# Fitting a nanobody to the strands of a bacterial YggU family protein

This site on a bacterial YggU family protein poses a problem of mixed chemistry. Its strands set charged side chains beside nonpolar ones, so a binder must cover greasy surface without burying a charge that has no partner.

Target sequence: MYIRVRVAAGAKKESFEQVSEDSFLVSVKDPAEQNFANRRVLELIAAHFGINPKQVRIISGHHSPGKILSVPD

Starting nanobody: QVQLVESGGGLVQAGGSLRLSCAASGYISSIGEMGWYRQAPGKERELVAGILTGSGITYYADSVKGRFTISRDNAKNTVYLQMNSLKPEDTAVYYCAADQRFTFRPDYWGQGTQVTVSS

Structure prediction before any mutation:
Amino acid sequence: MYIRVRVAAGAKKESFEQVSEDSFLVSVKDPAEQNFANRRVLELIAAHFGINPKQVRIISGHHSPGKILSVPD
Amino acid sequence: QVQLVESGGGLVQAGGSLRLSCAASGYISSIGEMGWYRQAPGKERELVAGILTGSGITYYADSVKGRFTISRDNAKNTVYLQMNSLKPEDTAVYYCAADQRFTFRPDYWGQGTQVTVSS
């Protein structure tokens, strides 16, 4: 299953919002460098779906605010 | 239908600035996100910056954060991209895009405006 995410890295406050069936808006305090922001995004998505972060994969957008992720069906 | 018209592109020396404008018209009440994409020769189109029309939350590609600023004038239904500290690698066609219903899949695209940064 694919989901779409918009990410604001280096934000003052963390936030997580589902804005449609398959679309999420995420702000993380982590910086974009060295995948810190990406790791936090994966953790938040995994928590939302009740799964292990290792089960969430970035399909596209590693350096983009617009990401496509895969999660188990 | 929604029409998007970009303006403000051009030729600029490295370190310079440009401001892009995108005017939206037509059936715009349901637009949830507007943004700027760019496409350099031989590369895929990439999201550069976006803004949610309701909350005003903005987000940027890693490569432009701190140099580019997206903003919106609600009264004119216009989105701007202020581009500072331009680099030759910013050279691309810049496209305005609009997304209905927060799907994060742009439904409408402008024709594009060329930005060329000379060294």

Numbering runs sequentially along each chain, without an antibody scheme. All structures and effects here are computed, and none has been confirmed by experiment.

At the start, the binder's CDR3 residue F104 lies against target R4, V5, R6, V19 and S23, and its backbone hydrogen-bonds to R6. Binder E33 forms a salt bridge with the same arginine. Each mutant is compared with the reference, the best design so far.

## 1. S55→R

S55→R in CDR2 is predicted to improve binding. The serine has no steady contact, whereas arginine reaches target E17 and forms a salt bridge, the likely source of the gain. Binder E33 also settles against target R6. This mutant becomes the reference.

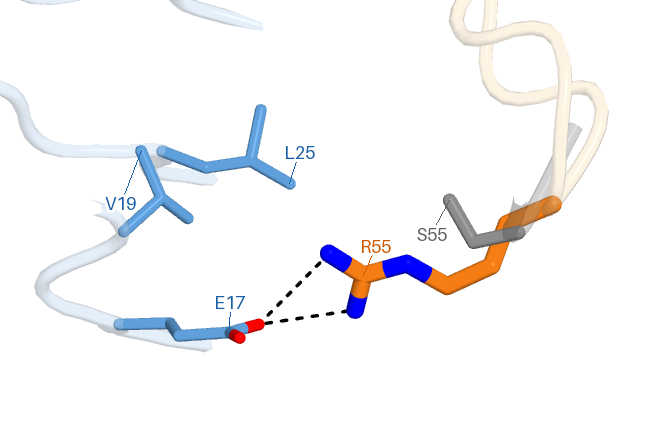
S55→R near target E17, V19 and L25, with the old side chain gray, the new one orange and the target blue. In every panel, a dashed line is a polar contact in that particular model; some don't hold up in repeat predictions, and the text doesn't count them.

## 2. R55→N, I57→A, T103→S

This mutant comes out behind in the prediction and cannot be placed reliably. In CDR2, neutral asparagine cannot keep the salt bridge to target E17, and alanine shortens a side chain that grazes target L25. In CDR3, T103 hydrogen-bonds to target S23 through its backbone. The lost charge is a plausible but unproven cause.

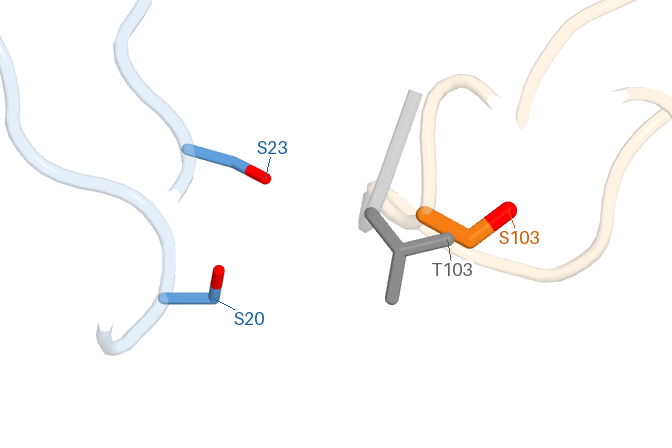
T103→S near target S20 and S23.

## 3. Y59→R, F102→G, R105→N

Together these swaps are predicted to be severely damaging, leaving the binding mode uncertain. CDR2 residue Y59 rests against target R6 and P65, where arginine would bring like charges together. In CDR3, glycine removes the ring covering target V19, and asparagine gives up a salt bridge to target D22. Any of these could contribute.

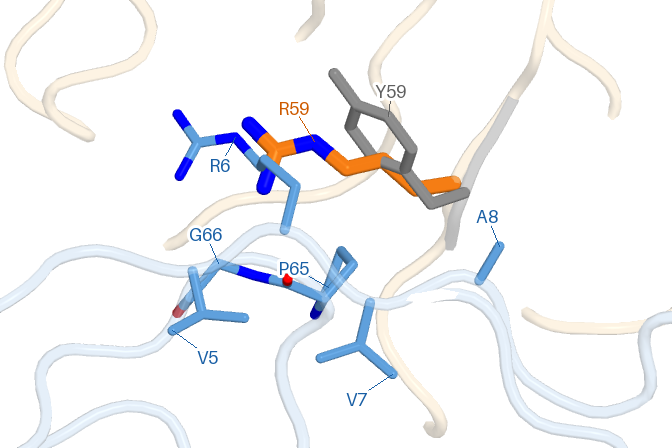
Y59→R overlaid on the reference pose, near target R6, A8 and P65.

## 4. F104→Y

F104→Y alone is computed to be strongly unfavorable, and no dependable complex emerges. In the reference, the ring nestles among target R4, V5, R6, V19, S23 and F24. Tyrosine adds only a hydroxyl, which suggests that this spot lacks room or a partner for a polar tip.

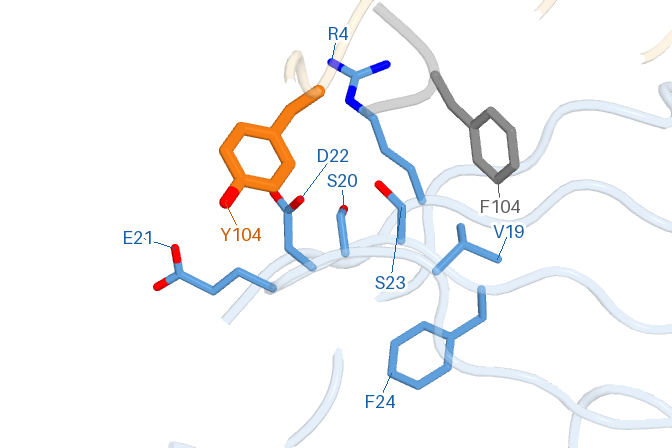
F104→Y overlaid on the reference pose, near target R4, V19, S23 and F24.

## 5. R55→I, F104→M

The pair comes out far behind in the prediction, with no trustworthy placement. Isoleucine cannot form a salt bridge with target E17, and flexible methionine replaces a rigid ring at the center of the site. Their separate costs are unknown.

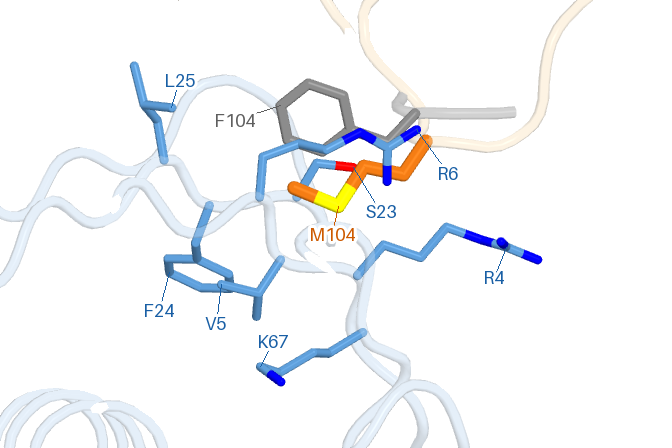
F104→M overlaid on the reference pose, near target R4, V5, R6 and F24.

## 6. T58→S, T103→G, F104→Y

These swaps are predicted to diminish binding sharply, and the pose is unresolved. CDR2 residue T58 only brushes target A8, while glycine may loosen the backbone that bonds to target S23. F104→Y is strongly unfavorable alone, so this says little about the other two.

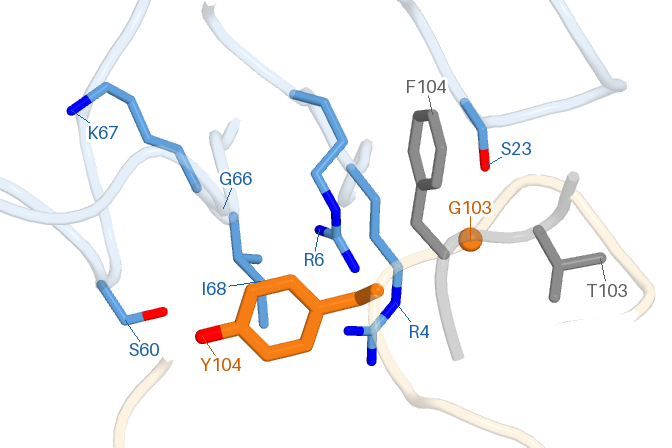
F104→Y and T103→G overlaid on the reference pose, near target R4, R6 and S23.

## 7. G32→K, T103→S

This combination is predicted to be advantageous. Position 32 in CDR1 makes no steady contact as glycine or lysine. S103 loses the backbone hydrogen bond to target S23 and only skims R4 and S23, while binder E33 lies less snugly against target R6. The contacts do not explain the gain. Both swaps join R55 in the new reference.

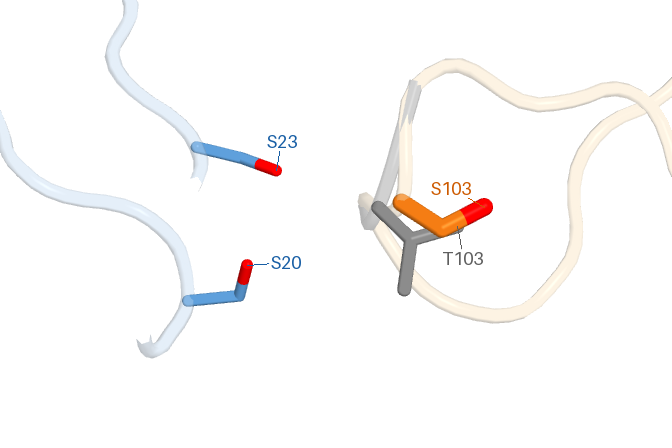
T103→S beside target S20 and S23.

## 8. E33→R, L52→I, S103→A

The prediction puts this mutant far behind and finds no convincing pose. Reversing the charge of CDR1 residue E33 would turn attraction to target R6 into repulsion. That is the leading suspect, although isoleucine also reshapes the CDR2 contact with target L25, and alanine removes a hydroxyl near target S23.

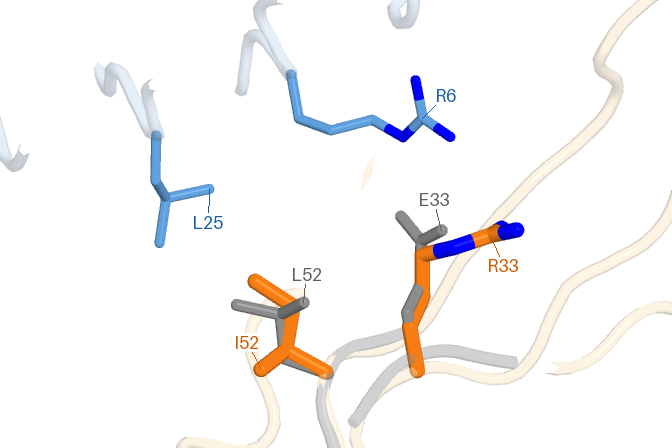
L52→I and E33→R overlaid on the reference pose, near target R6 and L25.

## 9. L52→F, Y59→D, F104→D

A steep loss of binding is predicted, with no reliable structure. Phenylalanine adds bulk beside target L25, and aspartates replace both rings that lie against target R6. Opposite charge is apparently not enough, perhaps because these positions need broad nonpolar surfaces.

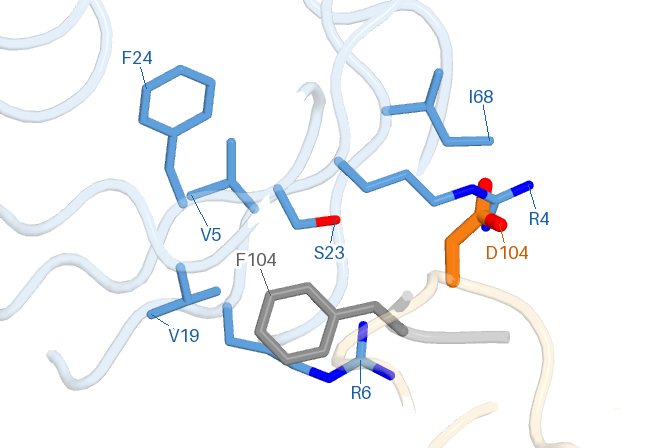
F104→D overlaid on the reference pose, near target R4, V5, R6 and V19.

## 10. T58→I, F102→Y, F104→L

These swaps are predicted to impair binding, though the nanobody stays docked. Position 58 still only brushes target A8, which binder Y59 now contacts. Y102 keeps target V19 and the backbone bond to S23 but loses the bond to S20. L104 retains the old contacts apart from target V19. Leucine may underfill the space, but the loss cannot be pinned on it alone.

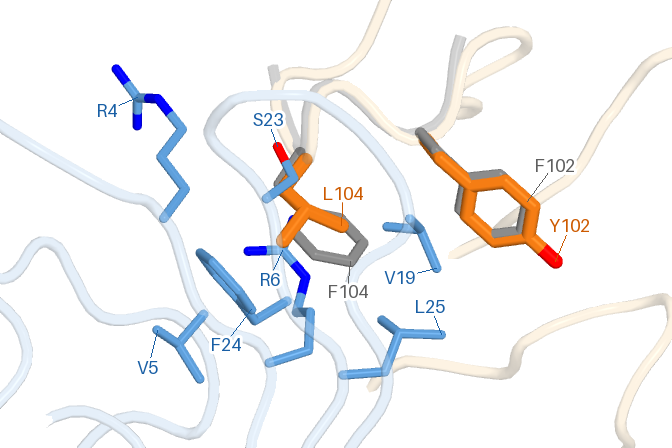
F104→L and F102→Y near target R4, R6, V19 and S23.

## 11. R55→K, S103→D, F104→D

This mutant is computed to be highly unfavorable, and its placement is uncertain. Lysine preserves the positive charge facing target E17. The adjacent aspartates, however, put charges where a serine skims target R4 and S23 and a ring fills the central site. Stripping water from them is probably costly.

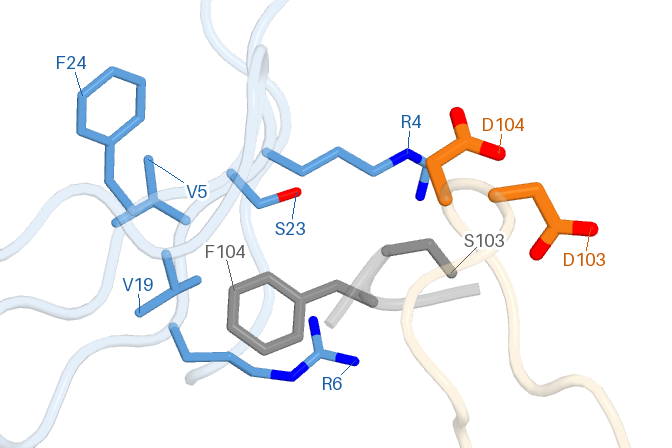
F104→D and S103→D overlaid on the reference pose, near target R4, R6 and S23.

## 12. R105→W

On its own, R105→W is predicted to impair binding severely, leaving no credible pose. The arginine lies along target R4 despite their like charges, and pairs with target D22. Tryptophan removes both the repulsion and the salt bridge, and its wide ring may not fit.

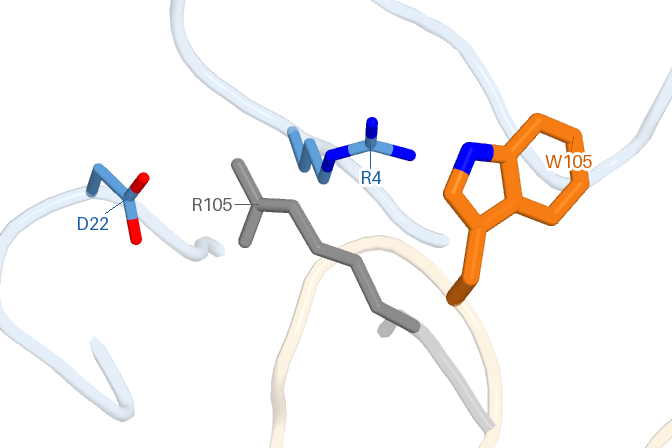
R105→W overlaid on the reference pose, near target R4 and D22.

## 13. F104→D

F104→D by itself comes out far behind in the prediction, with the docking in doubt. This swap could therefore account for mutants 9 and 11. Even between target R4 and R6, a short acid seems a poor substitute for a ring that also covers V5 and V19.

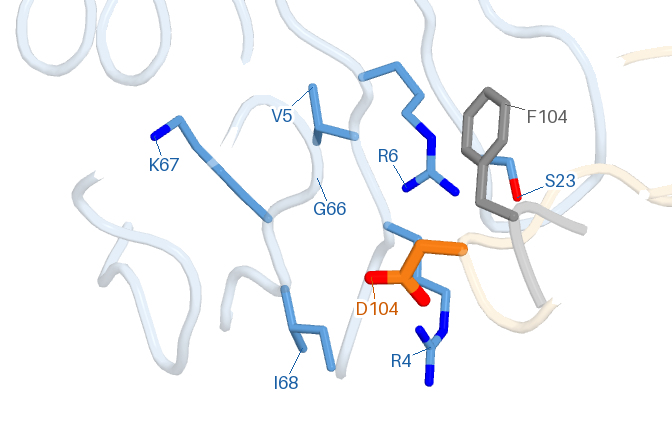
F104→D overlaid on the reference pose, near target R4, V5, R6 and S23.

## 14. R105→A

R105→A is predicted to diminish binding, though the pose holds. Alanine relieves the repulsion from target R4, but hardly reaches that residue and loses the salt bridge to target D22. Removing the charge apparently does not repay the lost contacts.

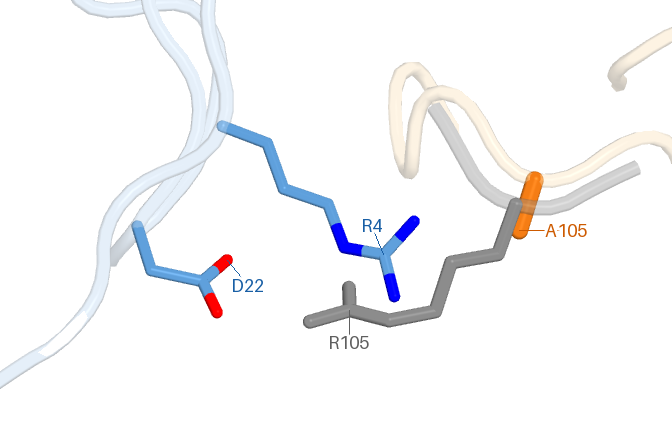
R105→A near target R4 and D22.

## 15. L52→A, F102→N, R105→I

This trio is predicted to boost binding greatly. A52 only grazes target L25, but binder I57 and Y59 now close against it, and Y59 also reaches target A8. The smaller residue may make room for its neighbors.

N102 keeps the contact with target V19 and the backbone bonds to S20 and S23, so these need no ring. I105 gives up target D22 but lies against R4 without repelling it, perhaps supplying surface that alanine lacks without the bulk of tryptophan. No swap can be credited alone, and all three enter the reference.

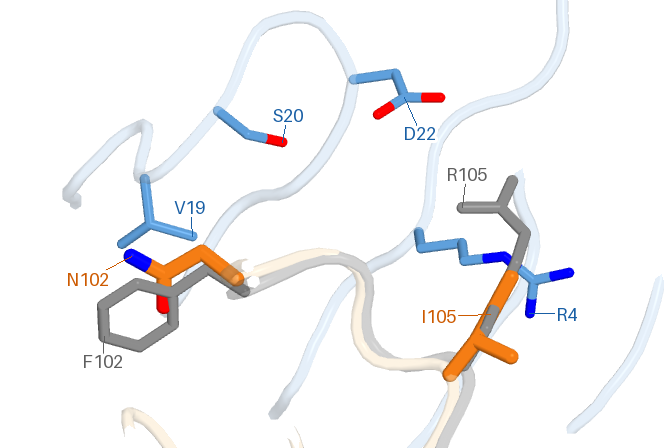
F102→N and R105→I near target R4, V19, S20 and D22.

## 16. Y59→E, F104→W, I105→V

These swaps are predicted to be very damaging, and no pose can be trusted. Glutamate replaces a ring that now spans target R6, A8, L25 and P65. Tryptophan may overfill the central site, while valine trims the side chain touching target R4. The causes cannot be separated.

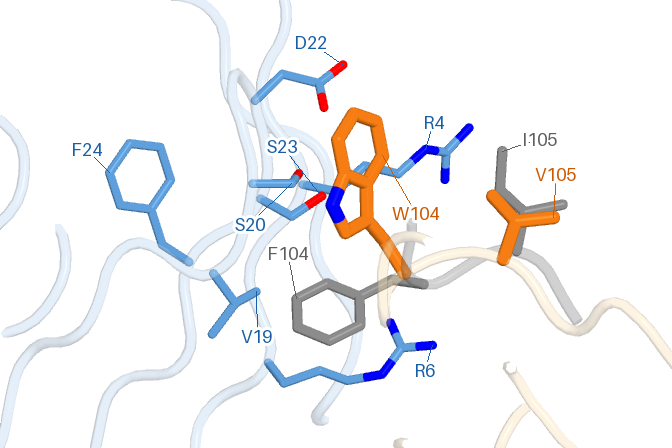
F104→W and I105→V overlaid on the reference pose, near target R4, R6, V19 and F24.

## What this target wants from a binder

Mutant 15 is the best design overall, with a confidently modelled interface and far better predicted binding than the start. It carries G32→K, L52→A, S55→R, F102→N, T103→S and R105→I.

Final nanobody: QVQLVESGGGLVQAGGSLRLSCAASGYISSIKEMGWYRQAPGKERELVAGIATGRGITYYADSVKGRFTISRDNAKNTVYLQMNSLKPEDTAVYYCAADQRNSFIPDYWGQGTQVTVSS

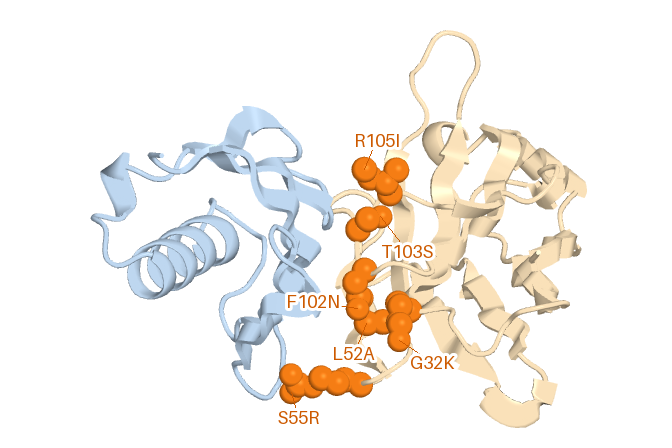
The final complex, with the target pale blue, the binder pale orange and side chains that differ from the start as orange spheres.

The predictions favor phenylalanine at binder position 104, seated among target R4, V5, R6, V19, S23 and F24. Around it, they favor E33 paired with target R6, R55 paired with target E17, and Y59 spread across target R6, A8, L25 and P65. The evidence for keeping E33 and Y59 comes only from combined swaps.

As a set, a small residue at 52, asparagine at 102 and a medium nonpolar side chain at 105 are also favored. The framework contributes too, though it is never varied: binder L47 touches target R6 and P65, D62 hydrogen-bonds to target H63, and K65 bonds to the backbone of target A9.

The predictions argue most clearly against a hydroxyl or an acid at 104, and against tryptophan or alanine at 105. More tentatively, they disfavor losing the positive charge at 55 or facing target R6 with another arginine.